The target is a polymerase nucleotidyl transferase domain-containing protein from Bifidobacteriaceae, or possibly one domain of it. Its site is mostly helical and mixes charged and polar side chains with small hydrophobic patches.

Target sequence: MANNIASSNSLAIGASELTPIAVKNLCEKTARKLGVDELYLFGSVARNAANRDSDVDFIYKIRNDPNPQSPQSAIEEARKKQELRLALSECLGRKVDLVNKDYVTKPLCDGGDAELQRKAFITAINKQPIYKII

The binder is an antibody Fv, starting from: VH: QVQLQESGPGLVKPSETLSLTCTVSGFSVGDYFLHWVRQAPGKGLEWLGVILSDRDTGYNTPFTSRLTISVDTSKNQFSLKLSSVTAADTAVYYCARSLASAFDHWGQGTLVTVSS VL: EIVLTQSPDFQSVTPKEKVTITCRASQSVGAFLHWYQQKPDQSPKLLIKHADDLESGIPSRFSGSGSGTDFTLTINSLEAEDAATYYCQQSNSLPLTFGQGTKLEIK

Binder residues are marked HC (heavy chain) or LC (light chain) and numbered sequentially along each chain; unmarked residues belong to the target. All structures and outcomes here are computed predictions, untested by experiment. Each trial modifies the best design so far, called the reference.

## Trial 1

I need a binder at least as good as the reference. Does HC F33->V/LC L94->K clear that bar?

Prediction: No, it falls far short. In the reference, HC F33 rests against A78, R79 and Q82, and LC L94 against Q72 and E76. The variant cannot be placed reliably, so its contacts are unknown. Lost packing is plausible, but neither replacement can be blamed alone.

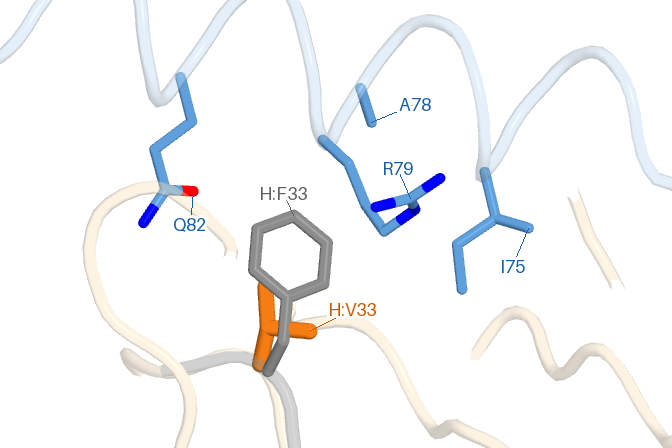
HC F33->V, overlaid on the reference pose near I75, A78, R79 and Q82, with the old side chain gray, the new one orange and target residues blue. Here and below, any dashes link polar atoms that lie close in one sampled model; the text counts only contacts that most of the models share.

## Trial 2

Does HC F33->L strengthen the binder's modelled hold on the target?

Prediction: Yes, it strengthens binding. Leucine keeps R79 and Q82 and trades A78 for E83. The binder shifts, bringing HC L52 against A78, R79 and Q82, while HC V50 leaves I75 and backbone hydrogen bonds from HC Y59 to Q72 and HC L99 to Q82 disappear. A medium-sized aliphatic side chain may seat better on this helix than a ring. This variant becomes the reference.

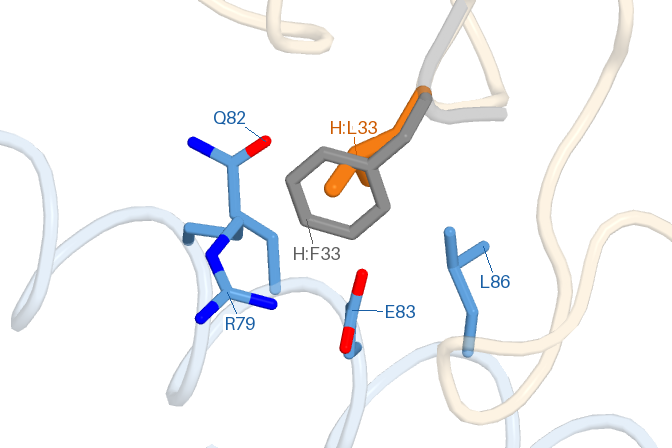
HC F33->L near R79, Q82, E83 and L86, with the old binder overlaid on the new pose.

## Trial 3

True or false: HC D54->Y would boost predicted affinity.

Prediction: False; affinity goes down. The aspartate hydrogen-bonds to Q82, whereas tyrosine finds no lasting partner. HC A100 also loses its packing against L34, and HC S101 its backbone hydrogen bond to E83. A short polar side chain seems better suited to reaching Q82.

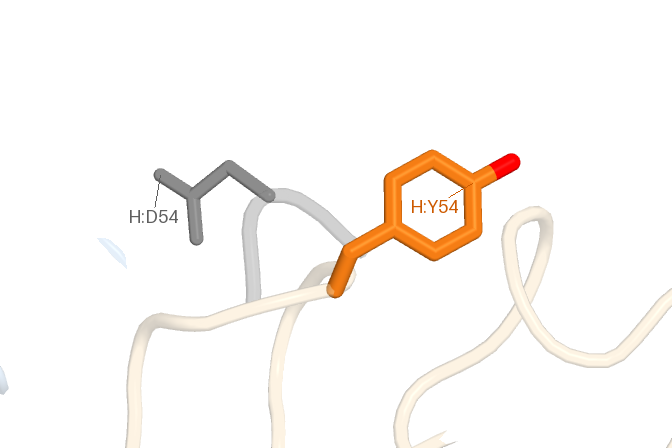
HC D54->Y, with the old binder overlaid on the new pose and no target residue close enough to draw.

## Trial 4

How would HC S53->G change the modelled interaction?

Prediction: It would weaken it. Serine hydrogen-bonds to Q82 through both backbone and side-chain contacts. Glycine keeps neither, and HC A100 comes away from L34. Losing touch with Q82, perhaps through a more flexible loop, is the likely cost.

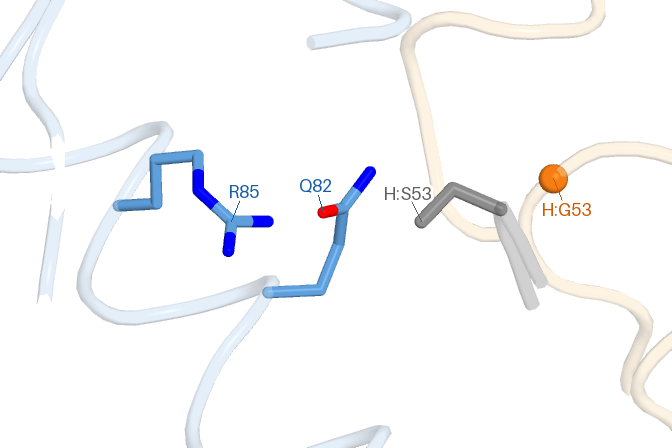
HC S53->G beside Q82 and R85.

## Trial 5

Is HC L34->W/HC S53->P at least as good as the reference?

Prediction: Yes, and it surpasses it. Proline packs against Q82 in place of serine's hydrogen bonds, while HC L52 loses contact with Q82. Neither residue at HC 34 steadily touches the target. Proline may stiffen its loop and tryptophan may support the fold, but their contributions cannot be separated. Both enter the reference.

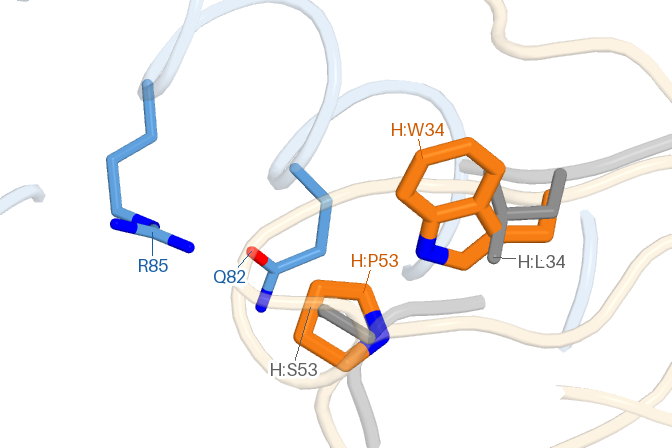
HC S53->P/HC L34->W, with Q82 and R85.

## Trial 6

Is HC L33->F/HC S101->T expected to tighten the binder's hold?

Prediction: No, binding gets much weaker. In the reference, HC L33 lies against R79, Q82 and E83, and HC S101 meets E83 through packing and a backbone hydrogen bond. The variant yields no trustworthy pose. Added bulk near E83 may be responsible, though this pair alone cannot show which replacement matters.

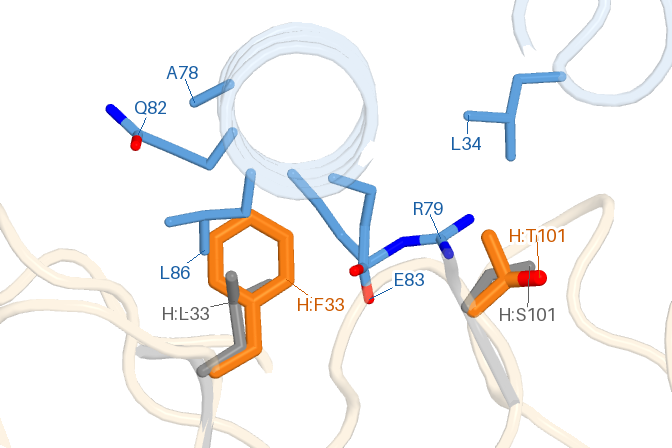
HC L33->F/HC S101->T, overlaid on the reference pose near L34, A78, R79, Q82, E83 and L86.

## Trial 7

True or false: LC N92->K would raise computed affinity.

Prediction: False; affinity stays level. The backbone hydrogen bond to K80 survives. Lysine puts a second positive charge near K80, but its flexibility may limit the repulsion. As with any tie, the reference stays unchanged.

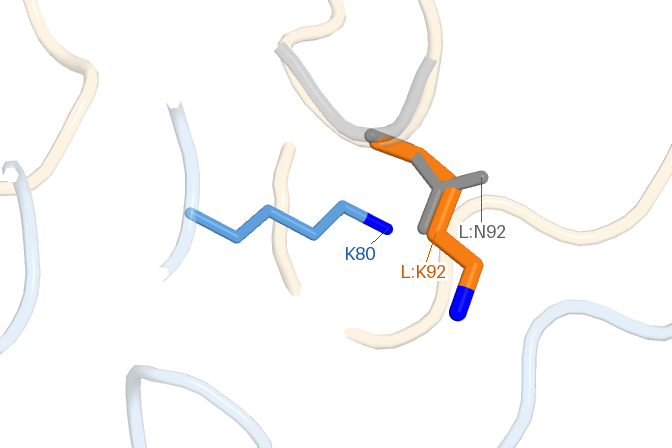
LC N92->K beside K80.

## Trial 8

What would HC D56->Q/LC F32->L do to the predicted interaction?

Prediction: It would strengthen it. HC D56 only grazes I75, while glutamine brushes A74, I75 and A78. LC L32 packs against L34 as the phenylalanine does, and LC A31 gains contact with K33. A neutral side chain may suit the nonpolar patch around I75, and a smaller one may fit better beside L34, but neither effect is isolated. Both replacements join the reference.

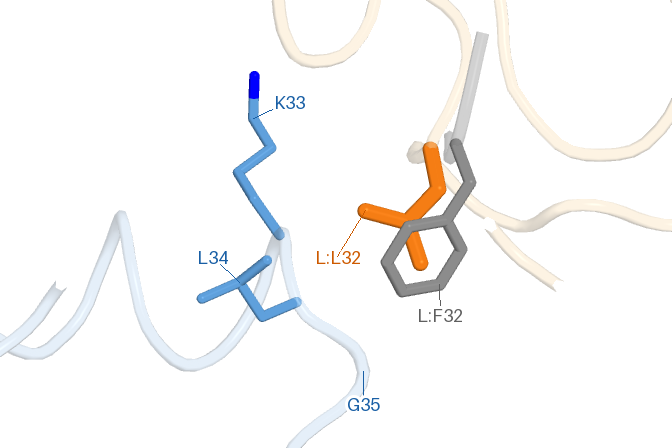
LC F32->L beside K33, L34 and G35.

## Trial 9

Does HC Y59->W/LC S91->N meet the bar set by the reference?

Prediction: Yes, it matches it. Tryptophan turns a faint contact with Q72 into a backbone hydrogen bond. Asparagine keeps the backbone bond to R79 and adds another hydrogen bond there. HC S101 stops packing against E83, which may offset these gains.

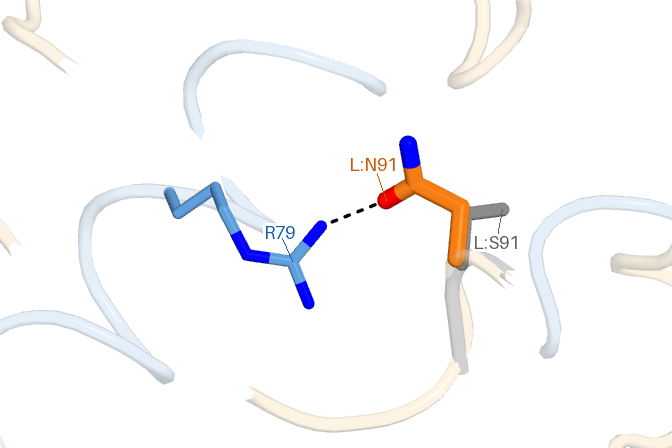
LC S91->N beside R79.

## Trial 10

Does LC N92->T/LC L94->P strengthen modelled binding?

Prediction: No, binding stays roughly where it is. Threonine gives up the backbone hydrogen bond to K80 and only skims E76, R79 and K80. Proline retains packing against E76 but loses I75, R79 and the backbone bond to E76. Packing of HC L52 against I75 and HC S101 against E83 also goes. The contacts do not explain why this costs so little.

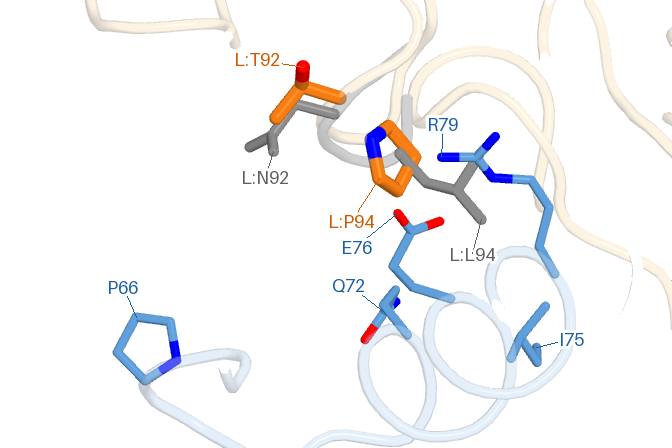
LC L94->P/LC N92->T, with P66, Q72, I75, E76 and R79.

## Trial 11

True or false: HC A100->G/HC S101->G would improve predicted affinity.

Prediction: False; affinity holds level. Both positions keep their backbone hydrogen bonds to E83, which need no binder side chain and may explain the tolerance. Serine's packing is lost, and LC Q27 gains a hydrogen bond to Q69.

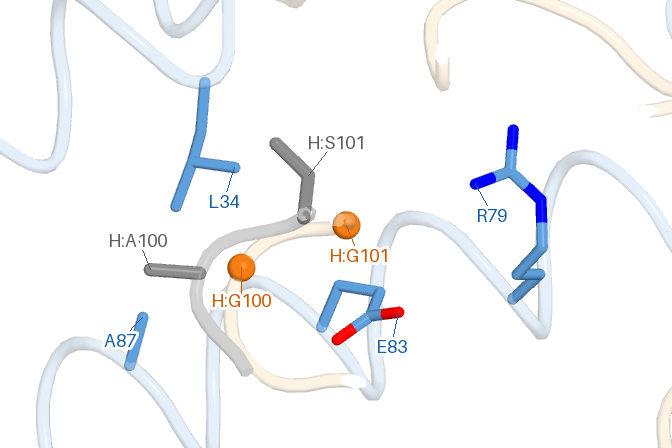
HC A100->G/HC S101->G, with L34, R79, E83 and A87.

## Trial 12

How would HC S101->T/LC A31->Y alter the computed interaction?

Prediction: It likely wouldn't change it. Threonine preserves serine's contacts with E83, tyrosine lies against K33 as alanine does, and LC N92 gains a backbone hydrogen bond to R79. Threonine's acceptance here suggests that HC L33->F is the larger problem in trial 6, although the backgrounds differ.

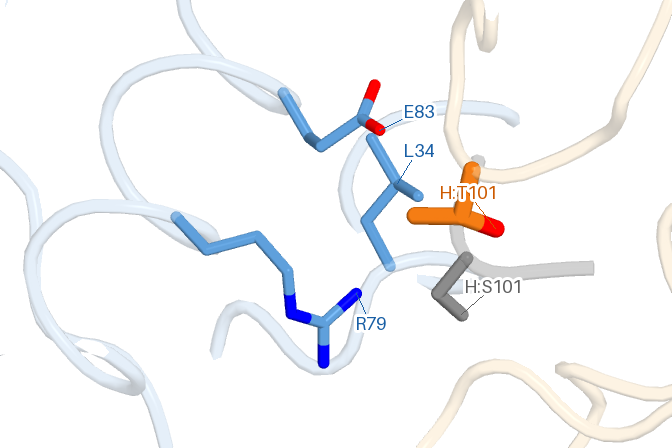
HC S101->T near L34, R79 and E83.

## Trial 13

I need to equal or beat the reference. Does HC Y32->W/LC L32->V manage that?

Prediction: Yes, it equals it. Either aromatic ring at HC 32 covers L86. At LC 32, the shorter valine exchanges packing against L34 for light contact with K33 and L34, and HC S101 loses its packing against E83. The interface apparently absorbs these small losses.

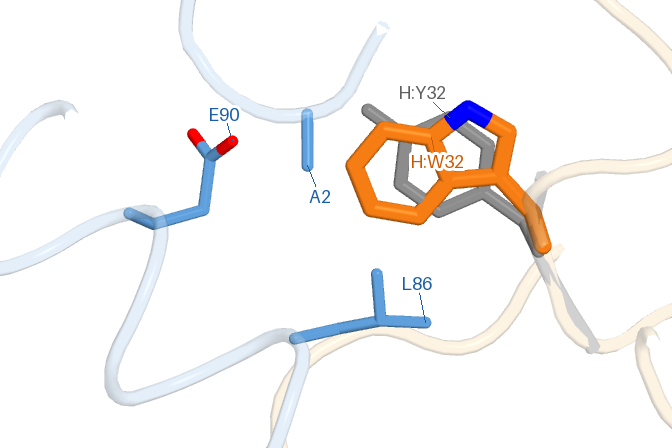
HC Y32->W near A2, L86 and E90.

## Trial 14

Does HC D31->S/HC L52->I give a firmer predicted grip?

Prediction: No, binding stays about the same. HC 31 remains peripheral, with aspartate grazing L86 and serine grazing R85 and L86. Isoleucine keeps I75 and A78 but loses R79, which HC L33 picks up, perhaps in compensation.

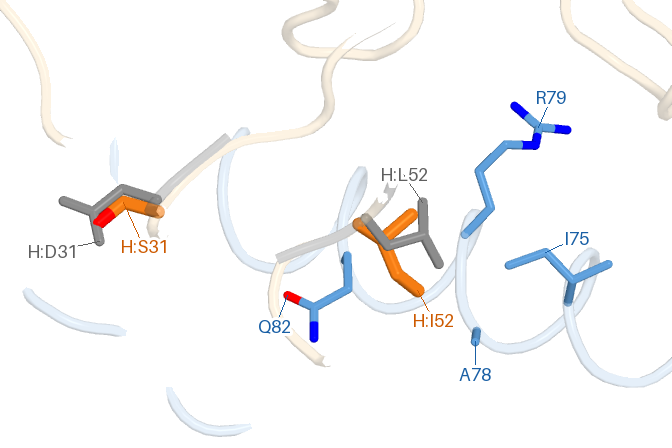
HC L52->I/HC D31->S, with I75, A78, R79 and Q82.

## Trial 15

True or false: LC G30->S would increase modelled affinity.

Prediction: False; affinity is essentially unchanged. Glycine scarcely reaches R63 and serine has no persistent contact, so this position probably contributes little.

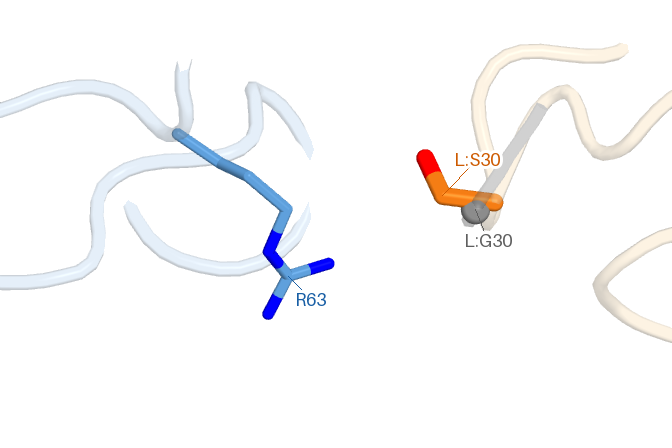
LC G30->S near R63.

## Trial 16

How would LC L32->I/LC L94->V affect the predicted interaction?

Prediction: It would probably leave it as it is. Isoleucine still meets L34. Valine loses I75 but retains packing against E76 and R79 and the backbone bond to E76. Although HC S101 no longer packs against E83, these similar aliphatic side chains appear to do much the same job.

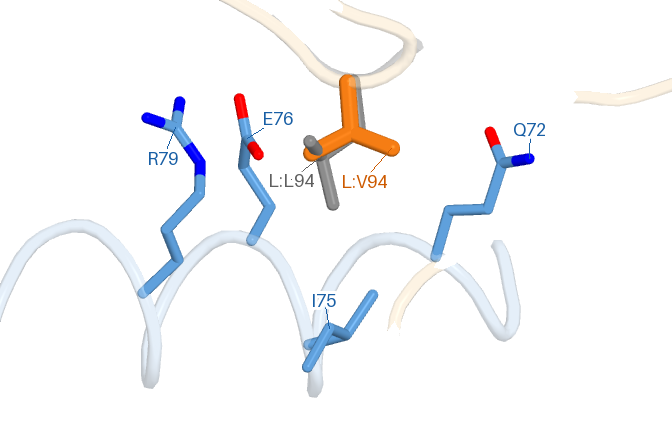
LC L94->V near Q72, I75, E76 and R79.

## Trial 17

Does HC Y59->V/LC D53->E measure up to the reference?

Prediction: Yes, it matches it. Valine gives up only a marginal contact with Q72. LC D53 forms salt bridges with K29 and K33; glutamate keeps the bridge to K33 and rests against K29. Retaining negative charge beside these lysines may be enough.

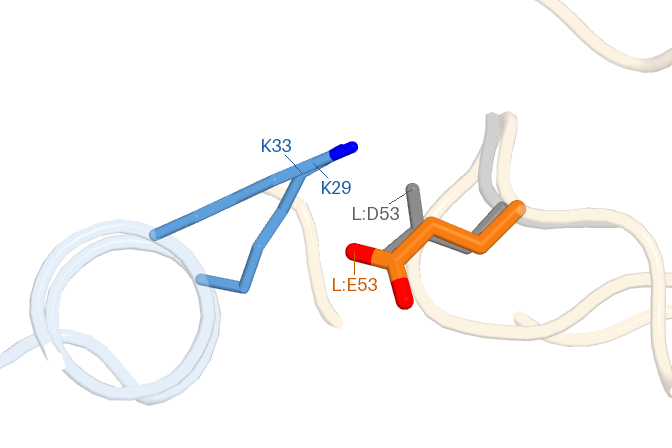
LC D53->E beside K29 and K33.

## What the predictions favor

The best design is the trial 8 variant, predicted to be far better than the start. It carries HC F33->L/HC L34->W/HC S53->P/HC D56->Q/LC F32->L.

Final sequence: VH: QVQLQESGPGLVKPSETLSLTCTVSGFSVGDYLWHWVRQAPGKGLEWLGVILPDRQTGYNTPFTSRLTISVDTSKNQFSLKLSSVTAADTAVYYCARSLASAFDHWGQGTLVTVSS VL: EIVLTQSPDFQSVTPKEKVTITCRASQSVGALLHWYQQKPDQSPKLLIKHADDLESGIPSRFSGSGSGTDFTLTINSLEAEDAATYYCQQSNSLPLTFGQGTKLEIK

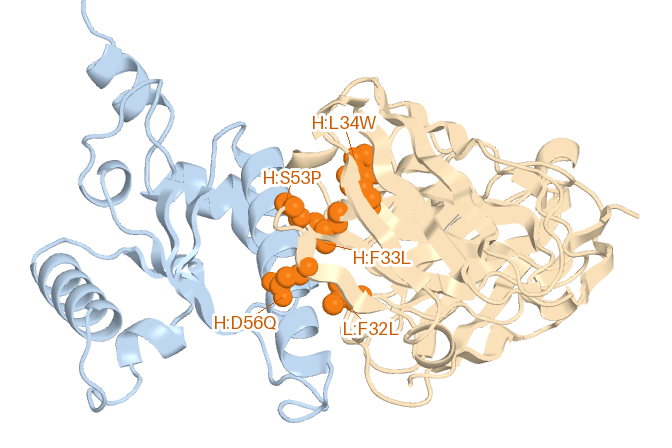
The whole final complex, with the target pale blue, the binder pale orange and side chains that differ from the start as orange spheres.

The predictions favor moderate-sized hydrophobic side chains along the helix from Q72 to E90. Leucine at HC 33, against Q82 and E83, is the only improvement isolated by a single replacement. Leucine or isoleucine at HC 52 covers I75 and A78, an aromatic at HC 32 joins HC L99 over L86, and leucine, valine or proline at LC 94 meets E76. Tryptophan at HC 34 with proline at HC 53, and glutamine at HC 56 with leucine at LC 32, are favored as pairs.

Polar contacts complete the site. HC S98 hydrogen-bonds to E83, while backbone bonds link HC 100 and HC 101 to E83, LC 91 to R79 and LC 92 to K80, with some freedom of side chain. Nearby, acidic LC 52 and LC 53 face the K29 and K33 patch, LC H50 contacts K33, and an aliphatic LC 32 meets L34.

The models disfavor glycine at HC 53 and tyrosine at HC 54, both of which lose contact with Q82. They most strongly disfavor the pairs that put valine or phenylalanine at HC 33, so leucine is the safest choice there, though the accompanying replacements may share the blame.